Design review of a nanobody against an Actinomycetes helix-turn-helix transcriptional regulator

The target is a helix-turn-helix transcriptional regulator from Actinomycetes, possibly a single domain of it: MTIEPASGRHLVGILLAAYGLTAREREICLEVMTGHSTAAIADRLSISPHTVQDHLKAAFTKVGVRSRGELVATLRPDDPTAKP

The starting nanobody, numbered sequentially along its chain, is: QVKLQQSGGGLVQPGGSLRLSCAASESINAPQVMGWYRQAPGNQRELVATILNPTNIHYADSVKGRFTISRDNAKNTVYLQMNNLEPGDTAVYYCNLVVAPRGKRPKYYWGQGTQVTVSS

Backbone model:
């Protein structure tokens, strides 16, 4: 029997903490996982797009990835075939 | 290969308490998160609680104030103290370990599951 995670969002959040991300870096990475653009994230958090990019660069270093695509691929929940 | 061995669970009346335990077969030298999920028949598996360390803990809203997750790193064991149990807590409870190696996809390990039944 395949075991499915009941919620990926909260698990991703605490997993980001395990990689050593700050609270702000985790918040931004979760927005990226949801599919929001840098500009949308900047607007939602009332910071500049440059500041969002700086946080993402720090997060990439901590997770060990080089792009937002790699970040998403690395952190995506385990079993996409599992249905709610 | 890490294995998770669960113990605890059982049948309890509403308002009762149970303590679940889950031991990992070995220590892992990498960032890791332990947690508990539960699944009732016909429902999706849902998160109950996760712990990285004593300052990084998350609880589902439905269990806040009633359940307490804790971890004994020396024993590679995570616990779930469940107080003031309700019929809605009836489910199979699964222990979870997520290992986060830098630059690689997280690895997920699951315990065998233990039944918790809250019935008058």
């Amino acid at each position: 029997m395949t075991i499915e995670p009941a919620s990926g969002r909260h698990l991703v959040g605490i997993l980001l903490a395990a990689y050593g991300l700050t609270a702000r870096e985790r918040e931004i990475c979760l927005e990226v996982m949801t599919g929001h653009s840098t500009a949308a994230i900047a607007d939602r958090l009332s910071i500049s797009p440059h500041t969002v990019q700086d946080h993402l660069k720090a997060a990439f270093t901590k997770v060990g990835v080089r792009s937002r695509g790699e970040l998403v691929a690395t952190l995506r929940p385990d079993d996409p075939t599992a249905k709610p | 290969q890490v294995k998770l061995q669960q113990s605890g669970g059982g049948l309890v009346q509403p308002g009762g308490s149970l303590r679940l335990s889950c031991a990992a077969s070995e220590s892992i030298n990498a960032p890791q998160v332990m947690g508990w999920y539960r699944q009732a028949p016909g429902n999706q598996r849902e998160l109950v609680a996760t712990i990285l360390n004593p300052t990084n803990i998350h609880y589902a809203d439905s269990v806040k104030g009633r359940f307490t997750i804790s971890r004994d790193n020396a024993k590679n064991t995570v616990y779930l103290q469940m107080n003031n149990l309700e019929p809605g807590d009836t489910a199979v409870y699964y222990c979870n370990l997520v290992v986060a190696p830098r630059g690689k996809r997280p690895k997920y390990y699951w315990g065998q599951g233990t039944q918790v039944t809250v019935s008058s």

Every structure and outcome here comes from computation, and none from an experiment.

Step 1 mutates the binder's proline 31 to valine in CDR1 and alanine 100 to valine in CDR3. Predicted binding is about the same, so the starting design remains the parent, the best design so far. Val31 rests on target Ala18 as the proline does, while Val100 keeps target Tyr19 and trades Leu15 for Ala18. The binder shifts and its Leu52 leaves target Ile14, so gains and losses may cancel.

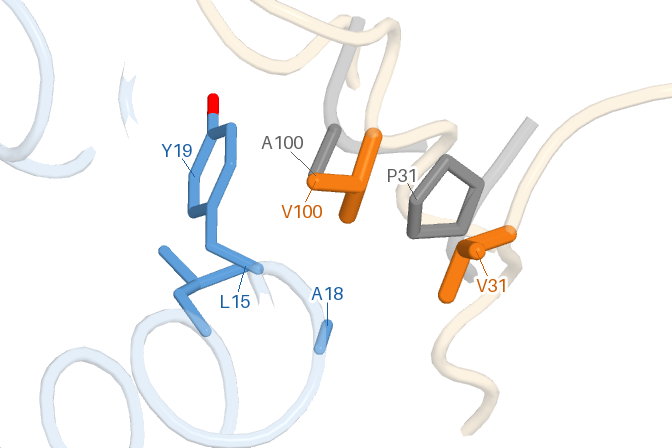
Proline 31 to valine and alanine 100 to valine, with old side chains gray, new ones orange, and target Leu15, Ala18 and Tyr19 blue. These views use one predicted model apiece and draw its polar contacts as dashes; the text counts only contacts that most of the models share.

Step 2 changes leucine 52 to isoleucine in CDR2. The predicted effect is neutral, and the parent stays. Both isomers lie against target Ile14, Ala17 and Ala18, which suggests that this nonpolar helical patch accepts either branching pattern. A new contact between the binder's framework Tyr37 and target Ala6 brings no evident benefit.

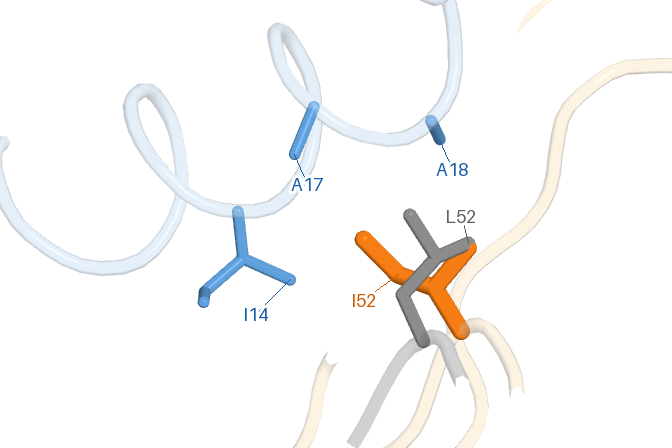
Leucine 52 to isoleucine, beside target Ile14, Ala17 and Ala18.

Step 3, glycine 103 to isoleucine in CDR3, is predicted to bind worse and is dropped. In the parent, Gly103 forms a backbone-to-backbone hydrogen bond with target Val63. The mutant cannot be placed reliably on the target, so its contacts are unknown. A beta-branched residue may prevent a loop shape that glycine adopts easily.

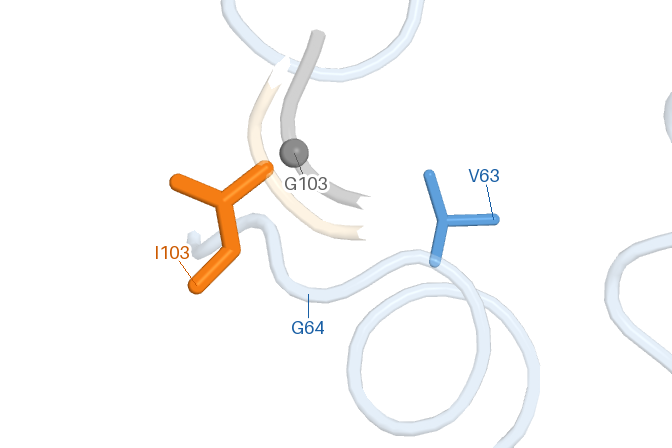
Glycine 103 to isoleucine, with target Val63 and Gly64.

Step 4 combines asparagine 56 to phenylalanine in CDR2 with arginine 102 to methionine in CDR3. Predicted binding is stronger, and this becomes the parent. Where Asn56 only grazes target Ile14 and Ala17, Phe56 sits against both and reaches Arg26. Met102 gives up the arginine's hydrogen bond to the backbone of target Thr61 and lies along Lys62. The binder resettles: its Gly103 bonds to the backbone of target Lys62, its Thr50 and Ala100 meet target Leu11 and Ala18 respectively, and its Leu52 leaves target Ile14. Arginine and lysine have long hydrocarbon stems, which may suit the new nonpolar partners, but neither mutation can be credited alone.

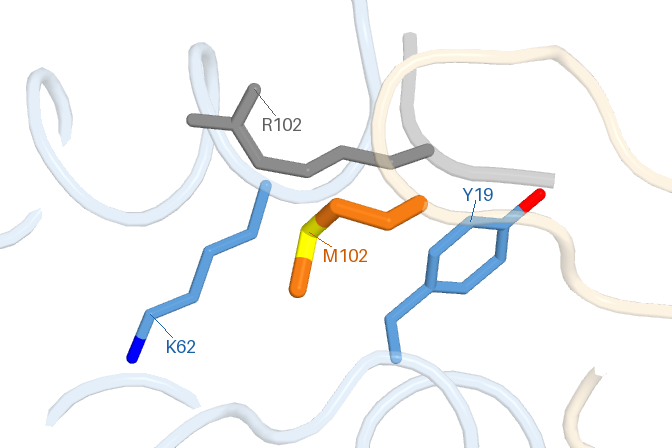
Arginine 102 to methionine near target Tyr19 and Lys62, with the old binder overlaid on the new pose.

Step 5 takes alanine 100 to proline in CDR3. The predicted effect is negative, so alanine stays. Pro100 keeps target Tyr19 but loses Ala18, and binder Thr50 comes off target Leu11. Binder Val98 gains target Leu15 and binder Arg45 bonds to the backbone of target Ala82, without making up the difference. Proline's constrained backbone may fit this point in the loop poorly.

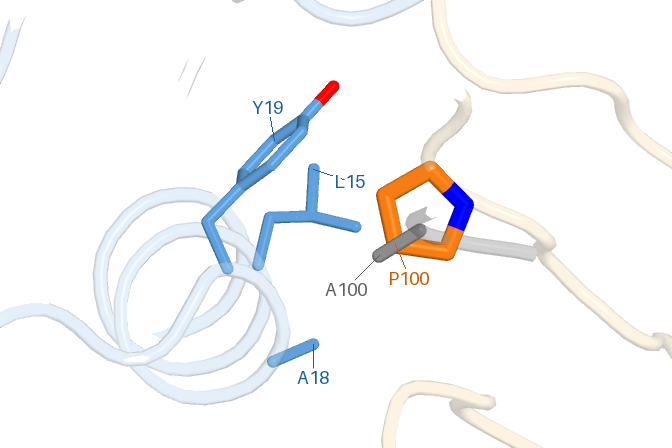
Alanine 100 to proline, with target Leu15, Ala18 and Tyr19.

Step 6 pairs alanine 100 to valine with proline 101 to arginine, both in CDR3. The design is predicted to bind better, and both mutations carry forward. Val100 covers target Ala18 and Tyr19 as alanine does, Arg101 stays as marginal to Tyr19 as the proline, and binder Val98 gains target Leu15. Fuller nonpolar packing or a freer backbone could be responsible. Since Val100 is also part of the neutral step 1, any benefit from it may depend on its neighbours.

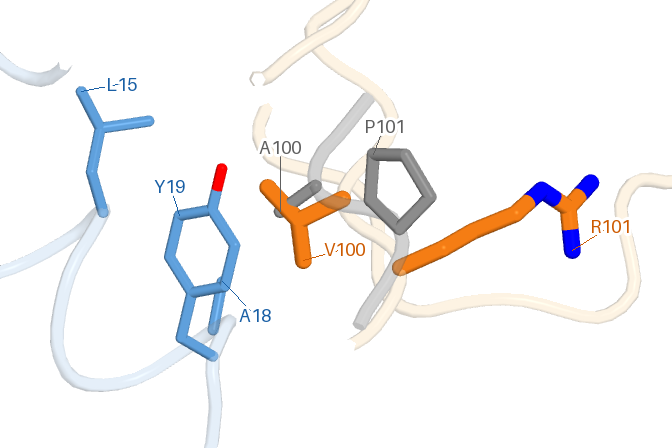
Alanine 100 to valine and proline 101 to arginine, by target Leu15, Ala18 and Tyr19.

Step 7 changes valine 98 to phenylalanine and proline 106 to glutamine in CDR3. Predicted binding is weaker, and neither is kept. Phe98 adds target Leu11 to Leu15, while Gln106 leaves target Tyr19 for Leu15 and a hydrogen bond to the Thr74 backbone. Other contacts appear too, but binder Phe56 loses target Ile14 and binder Lys104 loses its backbone hydrogen bond to target Tyr19. The added contacts may come at the price of a less favorable loop shape.

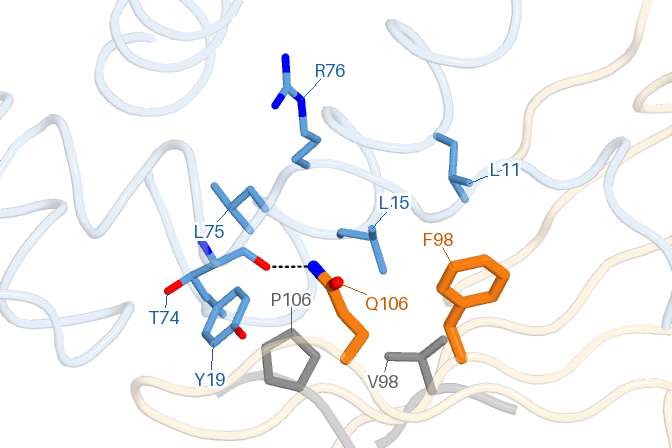
Valine 98 to phenylalanine and proline 106 to glutamine, with target residues including Leu11, Leu15, Tyr19 and Thr74.

Step 8 mutates phenylalanine 56 to leucine in CDR2 and arginine 105 to lysine in CDR3. Predicted binding hardly moves, and the parent stands. Lys105 takes over the arginine's contact with target Thr74, whereas Leu56 loses target Arg26 and merely brushes Ile14 and Ala17. The contacts do not explain why this loss is tolerated, and the result cautions against treating the ring as essential.

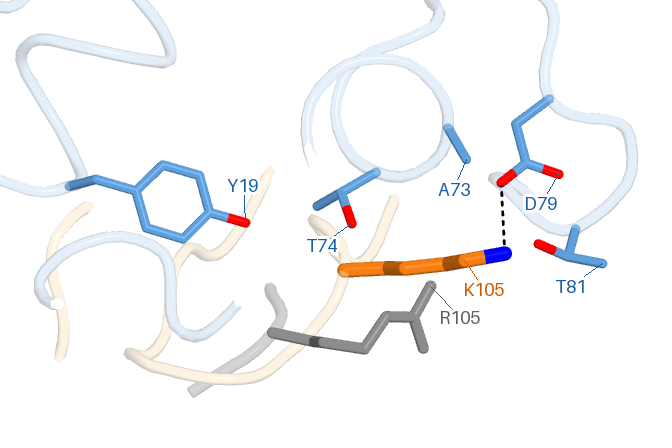
Arginine 105 to lysine, with target Tyr19, Ala73, Thr74, Asp79 and Thr81.

Step 9 joins leucine 52 to isoleucine in CDR2 with tyrosine 108 to glycine in CDR3. This design is predicted to bind worse and is set aside. Ile52 holds target Ala17 and Ala18, but Gly108 has no side chain to replace the tyrosine against target Asp78. Binder Pro31 and Val33 also lose target Ala18 and Leu15, although binder Arg105 gains hydrogen bonds to the target backbone. Because Ile52 alone is neutral in step 2, removing the tyrosine is the likelier cause.

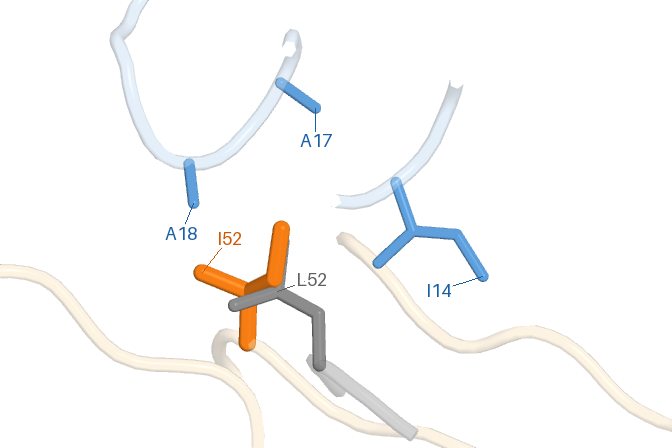
Leucine 52 to isoleucine, facing target Ile14, Ala17 and Ala18.

Step 10 changes arginine 101 to asparagine and lysine 104 to proline in CDR3. The predicted effect is neutral, so neither is adopted. Asn101 sits more closely on target Tyr19, but Pro104, lacking an amide hydrogen, loses the backbone hydrogen bond to that residue. Binder Phe56 and Arg105 also leave target Ile14 and Thr74. The new packing may offset these losses.

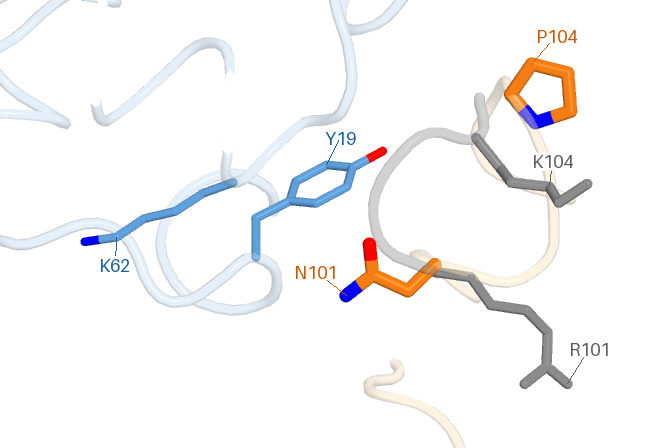
Arginine 101 to asparagine and lysine 104 to proline near target Tyr19 and Lys62, with the old binder overlaid on the new pose.

Step 11 takes arginine 105 to proline in CDR3. The predicted effect is positive, giving a new parent. The arginine leans on target Thr74, whereas Pro105 only skims Thr74 and Tyr19, so contacts do not account for the gain. Proline may steady the loop in its bound shape, or removing a positive charge may help, since Arg105 lies close to target Arg76 in the starting design.

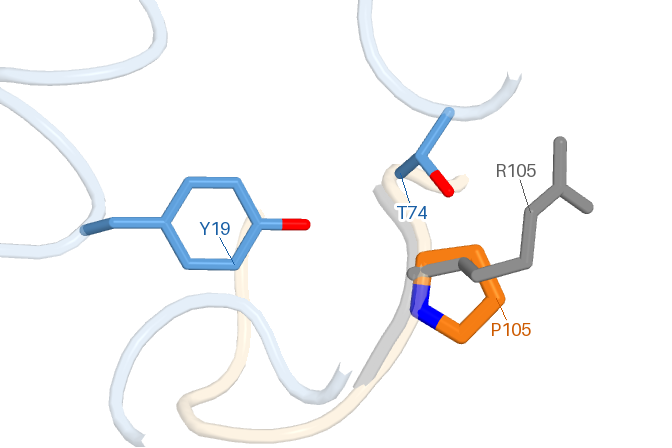
Arginine 105 to proline, with target Tyr19 and Thr74.

Step 12, histidine 58 to tyrosine in CDR2, leaves predicted binding about level, and histidine stays. Tyr58 still lies against target Ser7 and His10 but lacks the hydrogen bond to Ser7. A ring covering this part of the helix may matter more than that bond.

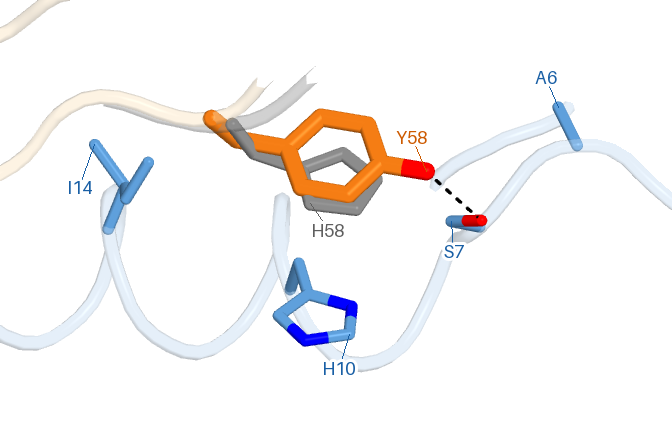
Histidine 58 to tyrosine, with target Ala6, Ser7, His10 and Ile14.

Step 13 mutates histidine 58 to arginine in CDR2 and proline 105 to lysine in CDR3. Predicted binding is weaker, and the parent is retained. Arg58 keeps target His10 but loses Ser7 entirely, while Lys105 settles on target Thr74. Binder Thr50 and Leu52 gain target Ile14, binder Val33 loses target Leu15, and binder Gly103 switches its backbone bond from target Lys62 to Val63. Replacing the proline favored in step 11 plausibly costs something, and losing the ring at 58 may add to it.

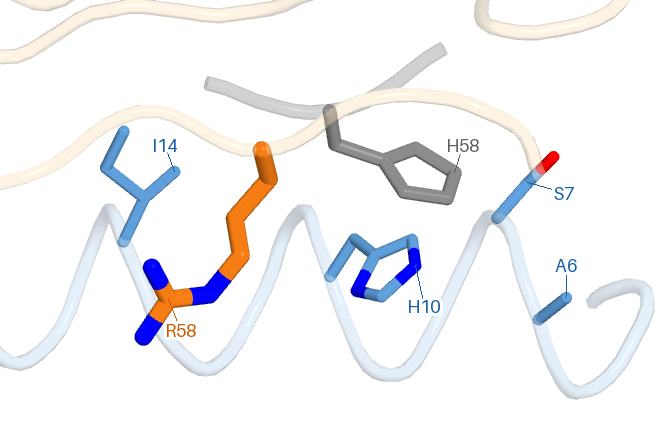
Histidine 58 to arginine, with target Ala6, Ser7, His10 and Ile14.

Step 14 combines threonine 50 to isoleucine in CDR2 with proline 106 to tyrosine in CDR3. The design is predicted to bind far worse and is discarded. Thr50 scarcely reaches target Leu11 and Ile14, whereas Ile50 presses on Leu15. Tyr106 loses the proline's contact with target Tyr19 and finds no stable partner. The binder moves, taking its Phe56 off target Ile14 and its His58 off Ser7. Either larger side chain could be displacing it.

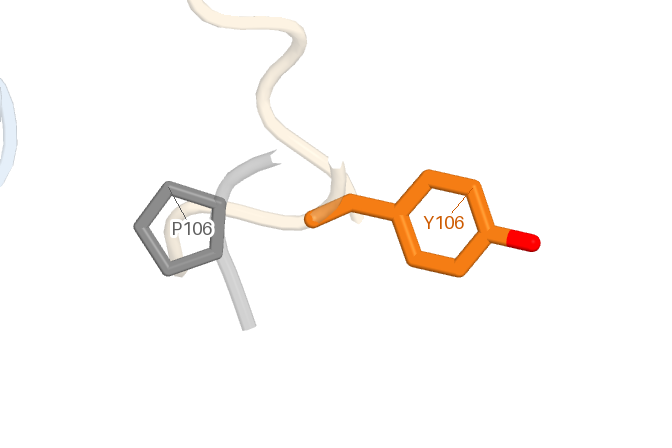
Proline 106 to tyrosine, with the old binder overlaid on the new pose and no target residue near enough to draw.

Step 15 changes proline 31 to valine in CDR1 and valine 98 to isoleucine in CDR3. Predicted binding is stronger, and both pass into the parent. Their target partners remain Ala18 and Leu15 respectively, while binder Val33, Phe56 and Pro106 lose target Leu15, Ile14 and Tyr19. The contacts alone do not explain the improvement. Isoleucine's extra carbon may fit Leu15 more snugly, but its effect is not isolated.

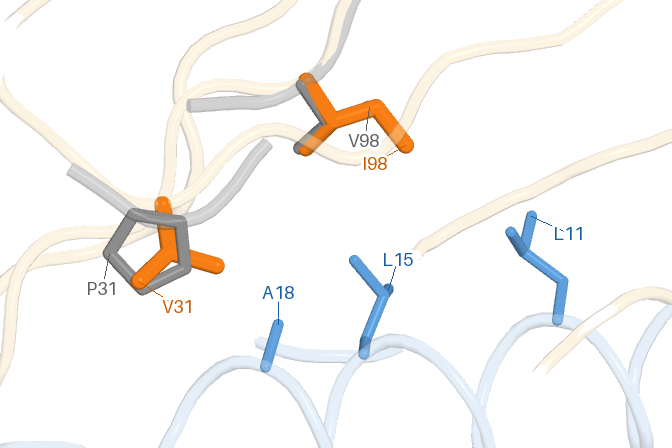
Proline 31 to valine and valine 98 to isoleucine, with target Leu11, Leu15 and Ala18.

Step 16 takes glycine 103 to arginine in CDR3. Predicted binding is essentially unchanged, so glycine remains. Arg103 preserves the backbone bond to target Lys62, adds a hydrogen bond to the Thr61 backbone and rests on Gly64. Glycine is thus replaceable in this parent, and the loss in step 3 may reflect isoleucine's branching close to the backbone.

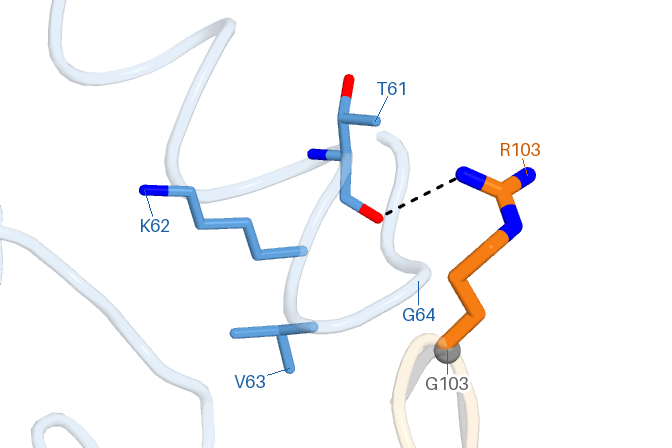
Glycine 103 to arginine, with target Thr61, Lys62, Val63 and Gly64.

Step 17 pairs threonine 50 to isoleucine in CDR2 with valine 100 to tyrosine in CDR3. The predicted effect is strongly negative, and both are rejected. No dependable bound arrangement emerges, so there are no new contacts to read. Tyrosine may be too large for valine's place on target Ala18 and Tyr19, but Ile50, shared with step 14, is also suspect.

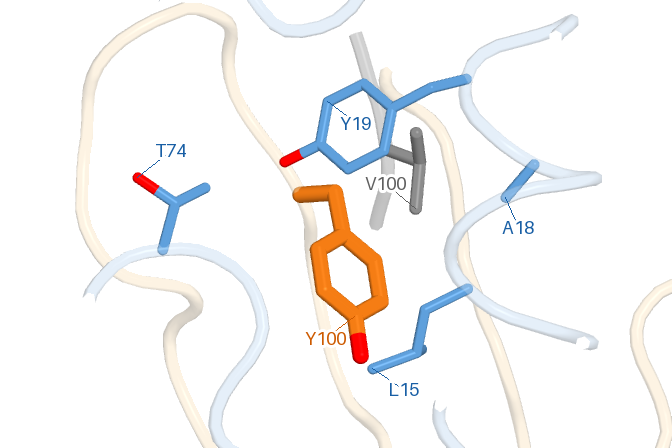
Valine 100 to tyrosine, with target Leu15, Ala18, Tyr19 and Thr74.

Step 18 mutates leucine 52 to arginine in CDR2 and methionine 102 to leucine in CDR3. Predicted binding is far weaker, and the parent stays. Arg52 keeps target Ala18 and trades Ala17 for Ile14, while Leu102 leaves target Lys62 for Tyr19. Binder Val31 and Phe56 lose target Ala18 and Arg26. Placing a charge on a nonpolar patch is probably costly, though the change at 102 may contribute.

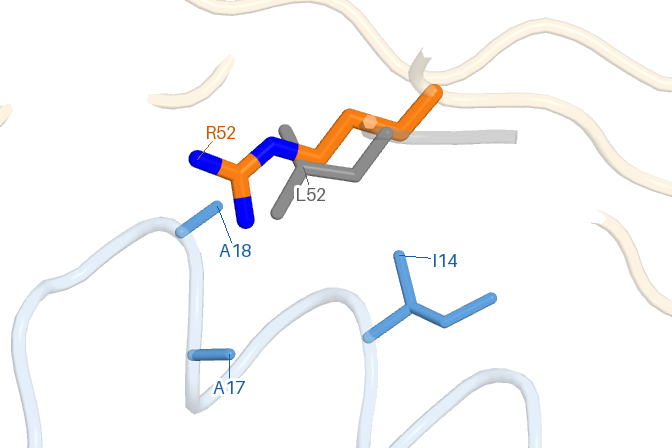
Leucine 52 to arginine, with target Ile14, Ala17 and Ala18.

The best design overall is that of step 15, which has a confidently modelled interface and is predicted to bind far better than the start. It carries Val31, Phe56, Ile98, Val100, Arg101, Met102 and Pro105: QVKLQQSGGGLVQPGGSLRLSCAASESINAVQVMGWYRQAPGNQRELVATILNPTFIHYADSVKGRFTISRDNAKNTVYLQMNNLEPGDTAVYYCNLIVVRMGKPPKYYWGQGTQVTVSS

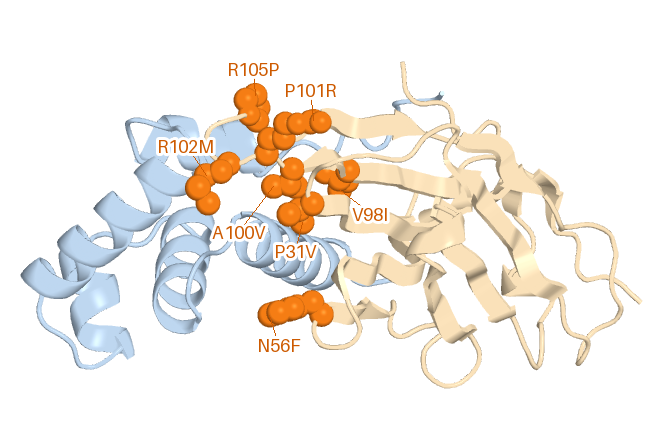
The final complex, with the target pale blue, the binder pale orange and side chains that differ from the start as orange spheres.

The predictions favor medium-sized nonpolar side chains along the target helix from Ile14 to Tyr19: binder Val33 on Ile14, Ile98 on Leu15, Leu52 on Ala17 and Ala18, Val31 on Ala18, and Val100 on Ala18 and Tyr19. At the edges, binder Phe56 reaches target Arg26, though leucine appears tolerable, and either histidine or tyrosine at 58 covers target His10. The binder's framework Leu47, Arg45 and Trp110 add contacts with target Ser7, Pro80 and Pro84.

In CDR3, the predictions favor proline at 105 and a loop that lays Met102 along target Lys62, with backbone hydrogen bonds from binder Gly103 to target Lys62 and from binder Lys104 to target Tyr19. They disfavor proline at 100 and isoleucine at 103, each tested alone. On the less certain evidence of paired mutations, they also disfavor isoleucine at 50, arginine at 52 or 58, large aromatics at 98, 100 or 106, and removal of the binder's Tyr108.